# Fitting a minibinder to a DUF4019 protein

The surface covered by this binder is formed by helices and neighboring strands of a DUF4019 domain-containing protein from Gammaproteobacteria. It mixes nonpolar side chains with glutamines and charged residues. The 66-residue minibinder meets it with an N-terminal loop and helices 1 and 3.

Target sequence: MRHASVVMCLFLAAAPLTSLAQQTATPRPATPAPRPAPAAQPGQPALTPAQQAELAKQNAEMIQAAQKVLQMVDAGQLPQLWDGASVVAKRAVTRENFANQIGAQRKRLGAVAGRGQAAVTRVRYNAGASVPEGLYVNVSFPTRFANAPQPVRELVSFRLDEDKVWRLAGYSLPDAK

Starting binder: MFGVVFRIYDEFQKALSQGASAEEFERMLEELYEEIKRELGENAEAFEEEFRELARDFLEEFKRRQ

A model of the two together, with the target as the first chain:
Amino acid sequence: MRHASVVMCLFLAAAPLTSLAQQTATPRPATPAPRPAPAAQPGQPALTPAQQAELAKQNAEMIQAAQKVLQMVDAGQLPQLWDGASVVAKRAVTRENFANQIGAQRKRLGAVAGRGQAAVTRVRYNAGASVPEGLYVNVSFPTRFANAPQPVRELVSFRLDEDKVWRLAGYSLPDAK
Amino acid sequence: MFGVVFRIYDEFQKALSQGASAEEFERMLEELYEEIKRELGENAEAFEEEFRELARDFLEEFKRRQ
Repeated sequence: MRHASVVMCLFLAAAPLTSLAQQTATPRPATPAPRPAPAAQPGQPALTPAQQAELAKQNAEMIQAAQKVLQMVDAGQLPQLWDGASVVAKRAVTRENFANQIGAQRKRLGAVAGRGQAAVTRVRYNAGASVPEGLYVNVSFPTRFANAPQPVRELVSFRLDEDKVWRLAGYSLPDAK
Repeated sequence: MFGVVFRIYDEFQKALSQGASAEEFERMLEELYEEIKRELGENAEAFEEEFRELARDFLEEFKRRQ
């Protein structure tokens, strides 16, 4: 008899990253004259300087929180991470399974050798989606592990809970076996 | 705002680095909650139970590491 608990890794890691991609223009082969910067996407007003500053501030705060999550994972404080998690994460996985599944993944990968630059993306899920409704922020790191031949993507997800507090919604390694 | 777990984690690391006793760490957590009350005013009450549960969990881990 075998039990596999993969729920925590699956829903947050499966979010379609391409839904946040912007179209890119193919640049023409170079002449010496530089091209103007690409125009904003049709139908979206450009962010004001105040809006850009607020977004940059929020991104920095999300990255700092994600780095604390990663420090706790590296230290094996997985039960404590679960204890501070969003209700959506707690409903999806038990404290014990959260700790055991992440612990086993990290044991296979070995020690962290380095982390690259974080990337922040935002996703809203509506009622009826496979992921519980809400606003999510995903912070992704390319992480080198001692036992992995290539960097592995570490994904830290936060949800804005009903009380307007950002809490951990998941930790996953979507590209790892 | 972020959940209180991240503030408690910062105090936990500080207590470990200072070689604090479990009693000292417990007092550091009490002081942290007083600071949170000053920052949030009347809104702090909504976080009291969450803070108490997390503080207990971190105190148990702190004792395990002694």

All structures and outcomes here are computed predictions, with no affinity measurements behind them. Each round makes one mutation in the working design, the best binder so far, and is judged against it.

## Round 1: F2M

Binder F2, in the N-terminal loop, rests against target E61, M62, A65, F158 and W166. Methionine here is predicted to be beneficial and enters the working design. It keeps these partners except target E61, and binder F6 gains contact with target A65. A flexible nonpolar chain may fit this patch more easily than a rigid ring.

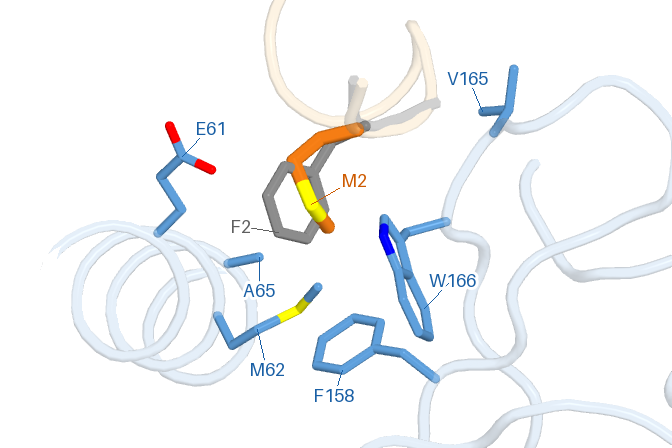
F2M beside target E61, M62, A65, F158, V165 and W166, with the old side chain gray, the new one orange and target residues blue. These views use one predicted model apiece and draw its polar contacts as dashes; the description keeps to bonds found in a majority of the models.

## Round 2: E61Q

The binder's own E61, on helix 3, only grazes target Q77 and Q80. Glutamine reduces predicted binding and is dropped. It hydrogen-bonds to target Q77, and binder D10 packs against target K68, but binder F6 and F12 lose target A65 and Q77, respectively, and binder Y9 loses a hydrogen bond to target Q71. These losses may outweigh the gains.

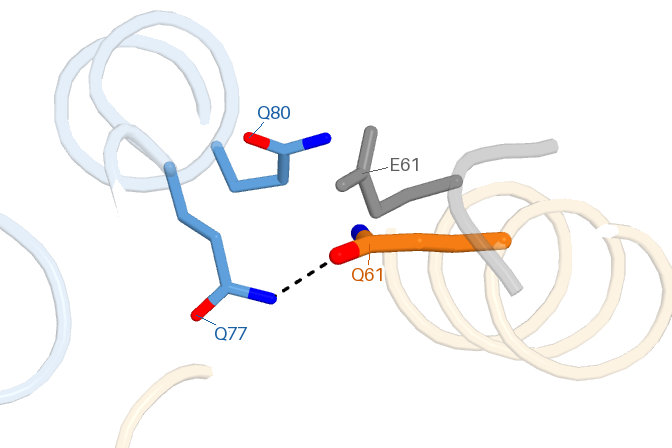
Binder E61Q with target Q77 and Q80.

## Round 3: A46K

Binder A46, on helix 3, has no lasting contact with the target. The change to lysine is predicted to be neutral, so alanine stays. The longer, charged side chain finds no partner either.

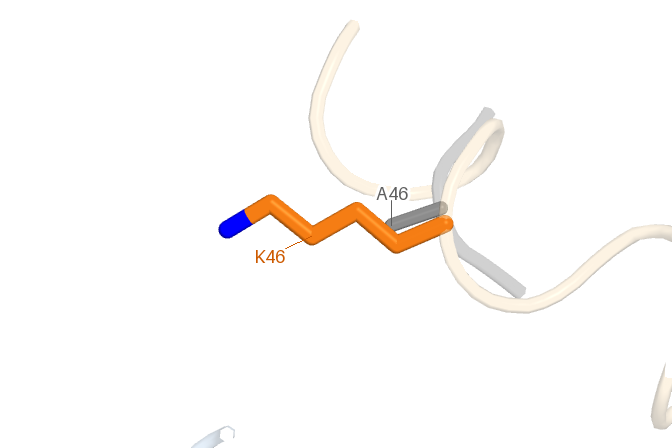
A46K, with no target residue near enough to show.

## Round 4: G3S

In the loop, binder G3 hydrogen-bonds backbone to backbone with target W166. Predicted binding is unchanged with serine, which is not adopted. The bond persists, presumably because it needs no side chain and a small one does not obstruct it.

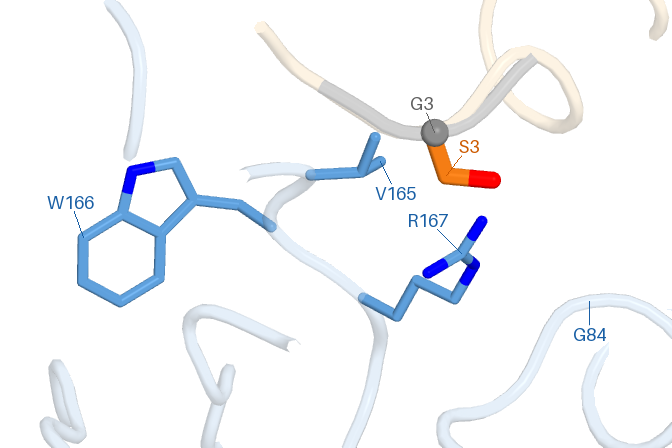
G3S with target G84, V165, W166 and R167.

## Round 5: E53I

Binder E53 sits on helix 3 without a consistent target partner. Isoleucine is favored by the calculation and carried forward. It lies against target D83, so the gain may come from added packing, from removing a negative charge near that aspartate, or both.

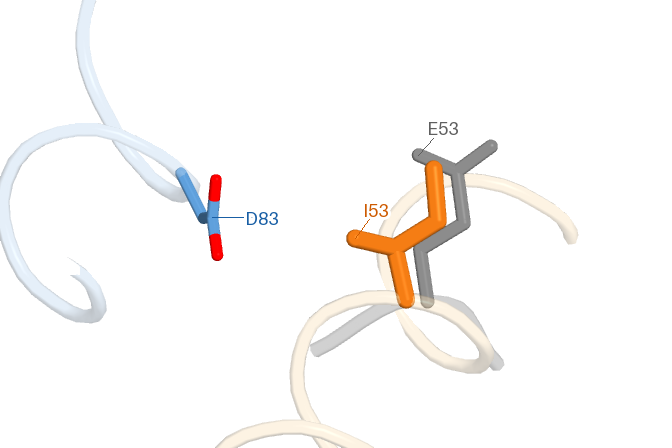
E53I beside target D83.

## Round 6: V5N

Binder V5, early in helix 1, lies against target G84. The asparagine variant underperforms in silico and is set aside. It still touches G84, so the contacts alone do not explain the result. A polar amide may be costly to bury here, and asparagine is also a poor helix former.

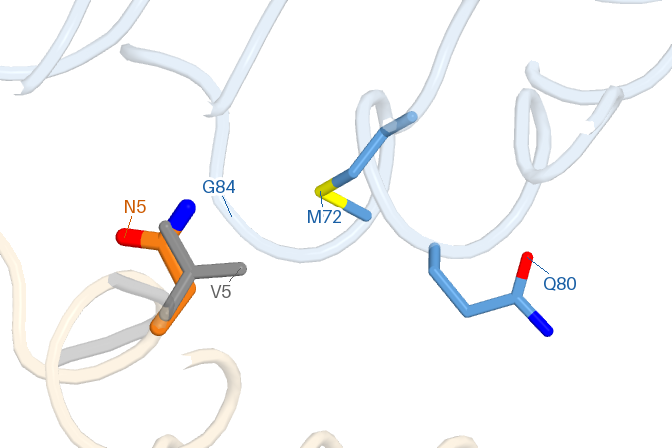
V5N with target M72, Q80 and G84.

## Round 7: F6V

From helix 1, binder F6 reaches target A65, K68, V69 and F158. Valine sharply reduces predicted binding, and phenylalanine is retained. Of those partners, valine touches only K68. It probably leaves a nonpolar hollow unfilled, which new contacts from binder V5 to target M72 and binder D10 to target K68 do not offset.

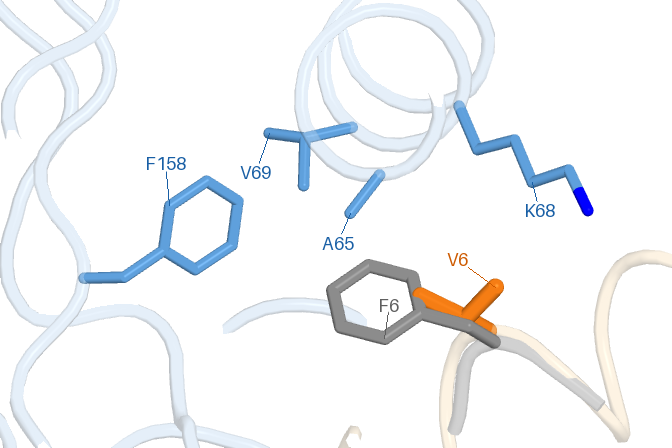
F6V among target A65, K68, V69 and F158.

## Round 8: I8L

Binder I8, on helix 1, makes no sustained target contact. The calculation neither favors nor disfavors leucine, and isoleucine remains. Leucine also stays off the target. Elsewhere, binder L54 and D57 gain target Q80 while binder F12 loses target Q77, shifts that may balance out.

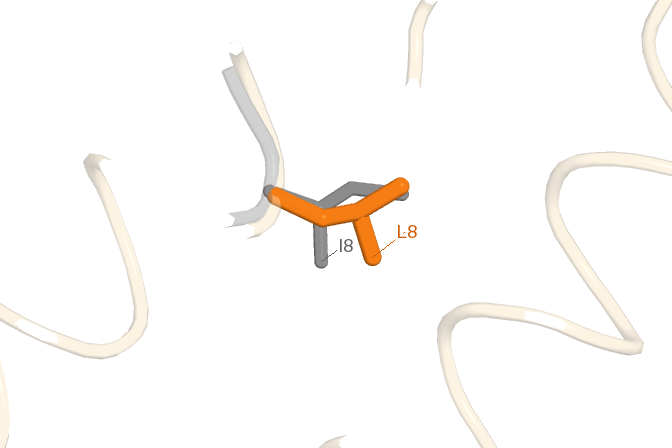
I8L, with no target residue close enough to draw.

## Round 9: V5P

Proline now replaces binder V5, the helix 1 residue covering target G84. The mutation is predicted to be strongly deleterious and is discarded. The binder adopts a different pose, with proline against target R124 and L135. Proline constrains the backbone and lacks an amide hydrogen, which may disturb the start of the helix and the adjoining loop.

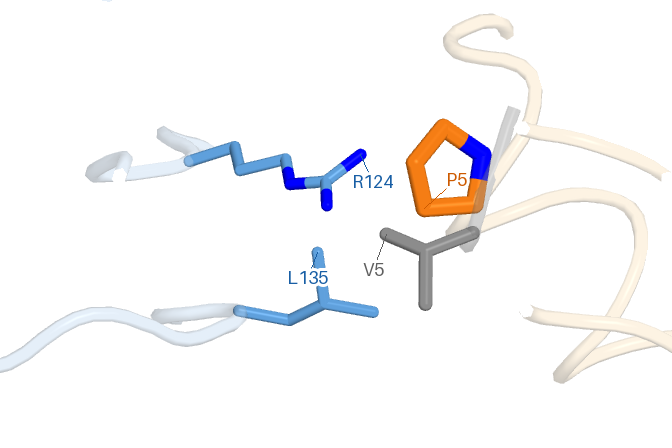
V5P with target R124 and L135, the previous binder overlaid on the new pose.

## Round 10: Y9L

Binder Y9, on helix 1, contacts target K68, Q71 and M72 and hydrogen-bonds to Q71. Leucine is heavily disfavored by the calculation, so tyrosine stays. The binder settles into another pose, where leucine meets target K164. Tyrosine's broad ring and hydroxyl likely help hold the original arrangement, and leucine offers neither.

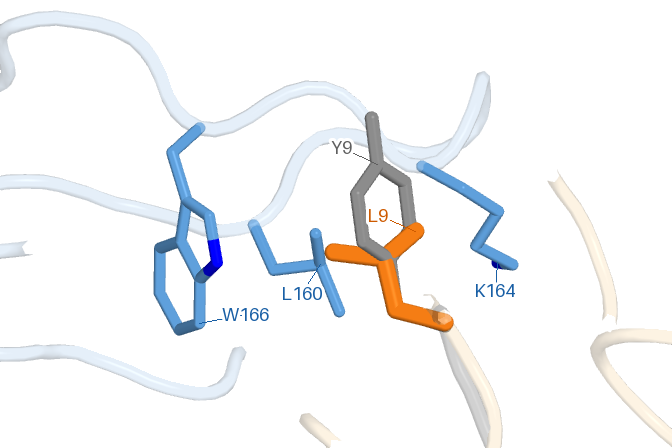
Y9L with target L160, K164 and W166, the previous binder overlaid on the new pose.

## Round 11: D57S

On helix 3, binder D57 forms a salt bridge with target R95 but also lies near the negative charge of target D83. Predicted binding improves with serine, which joins the working design. It hydrogen-bonds to target Q80, D83 and R95, with a backbone hydrogen bond to Q80 as well. A neutral hydroxyl can both donate and accept, so it plausibly suits this mixed-charge patch while relieving repulsion.

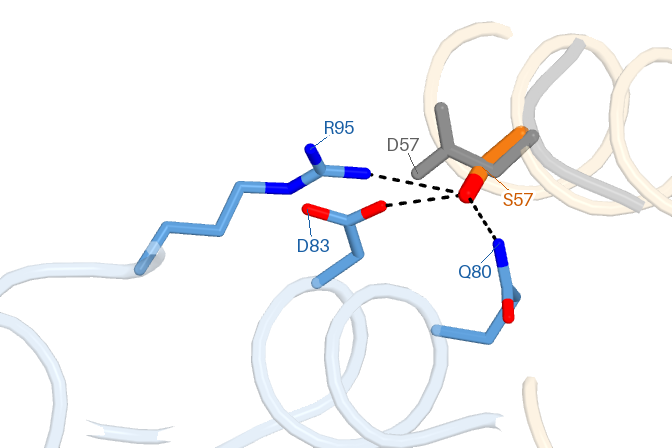
D57S among target Q80, D83 and R95.

## Round 12: V5A

Binder V5, still against target G84, is shortened to alanine. The predicted effect is neutral, and valine is kept. Alanine only brushes G84, and binder Y9 loses its packing against target Q71. Alanine's strong helix preference may compensate, or close packing here may matter little.

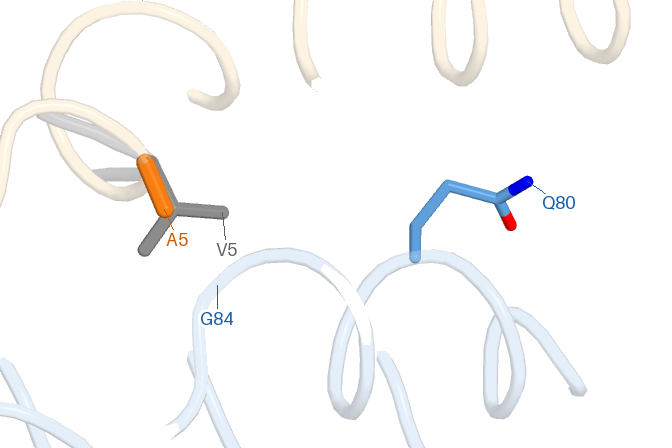
V5A with target Q80 and G84.

## Round 13: F62Y

Binder F62, late in helix 3, has no regular contact with the target. Tyrosine performs about equally in silico and is not taken up. Its added hydroxyl gains no steady target partner, which likely explains the indifference.

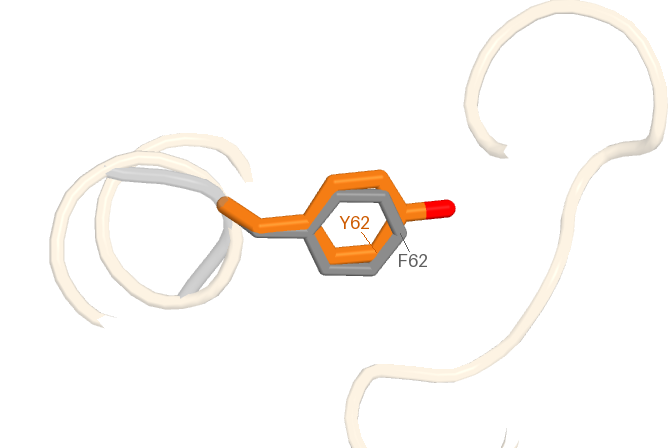
F62Y, with no target residue within drawing range.

## Round 14: F58Y

Binder F58, on helix 3, nestles against target M72 and Q80. Tyrosine is predicted to be deleterious, so phenylalanine remains. The new ring keeps Q80 and hydrogen-bonds to target Q77, but leaves M72. Binder F6 picks up M72, while binder F12 loses Q77. The hydroxyl may draw the ring away from a more useful nonpolar contact.

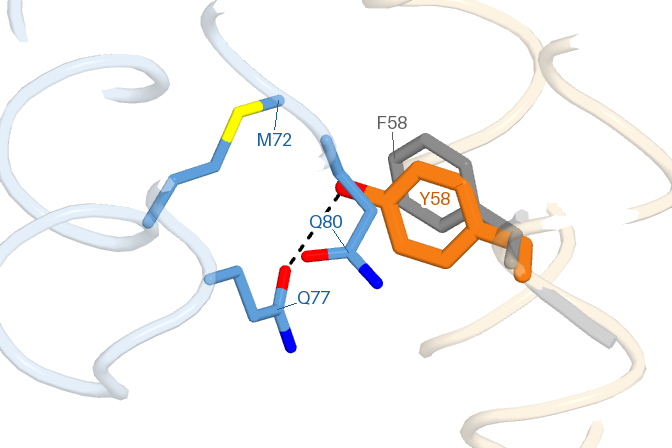
F58Y with target M72, Q77 and Q80.

## Round 15: F12L

Binder F12, on helix 1, leans on target Q77. Leucine leaves predicted binding unchanged and is not carried forward. It scarcely reaches Q77, binder E61 shifts from target Q77 to Q80, and binder R65 hydrogen-bonds to the backbone of target A75. This region seems able to trade contacts at little cost.

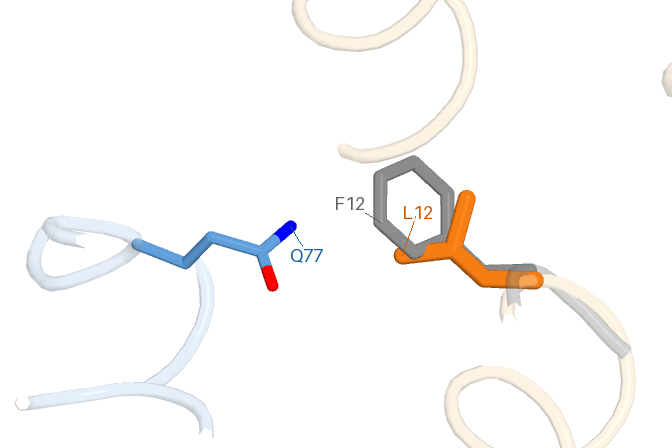
F12L beside target Q77.

## Round 16: F6N

Asparagine replaces binder F6, whose ring spans target A65, K68, V69 and F158. The variant underperforms in silico by a wide margin and is rejected. Asparagine retains only K68. Binder V5 moves from target G84 to M72, and binder D10 packs against K68, while binder Y9 loses K68 and its hydrogen bond to target Q71. As with valine, a smaller side chain probably cannot fill the ring's space.

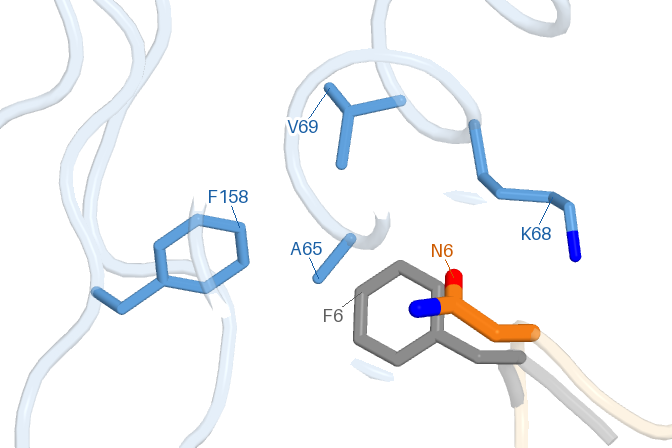
F6N among target A65, K68, V69 and F158.

## The resulting design

The best design combines F2M, E53I and D57S. It far outperforms the starting binder in silico, and its interface is modelled with confidence.

Final binder: MMGVVFRIYDEFQKALSQGASAEEFERMLEELYEEIKRELGENAEAFEEEFRILARSFLEEFKRRQ

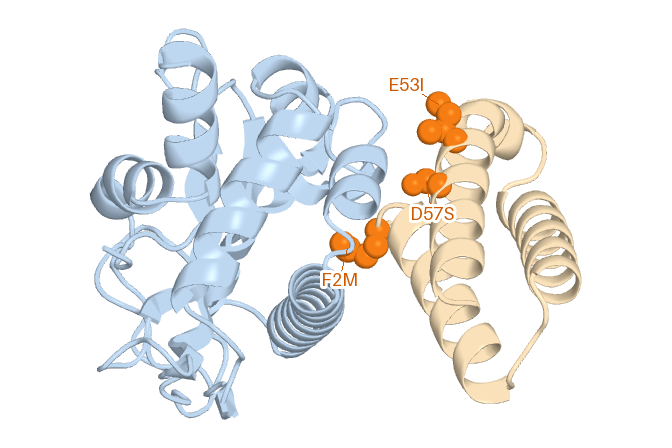
The final complex, with the target pale blue, the binder pale orange and side chains that differ from the start as orange spheres.

## What this target wants from a binder

The predictions favor an aromatic center: binder F6 against target A65, K68, V69 and F158, binder Y9 against target K68, Q71 and M72, and binder F58 against target M72 and Q80. Beside it, they prefer flexible methionine to phenylalanine at binder position 2.

Near target D83, they favor uncharged residues over acidic ones, with a small hydrogen-bonding serine at binder position 57 and isoleucine at 53. The isoleucine is not among the final model's steady contacts, so charge removal may matter more than its packing.

The final model also keeps backbone hydrogen bonds from binder M1 and G3 to target W166, and salt bridges from binder D10 and E50 to target K68 and R167, respectively, though no round isolates their value. The substitutions tried at binder positions 3, 8, 12, 46 and 62 make little predicted difference, and position 5 accepts valine or alanine.

The calculations argue against shrinking binder F6 or Y9 and against asparagine or proline at position 5. They also disfavor tyrosine at 58 and glutamine at 61, where a new hydrogen bond to target Q77 comes with the loss of existing contacts.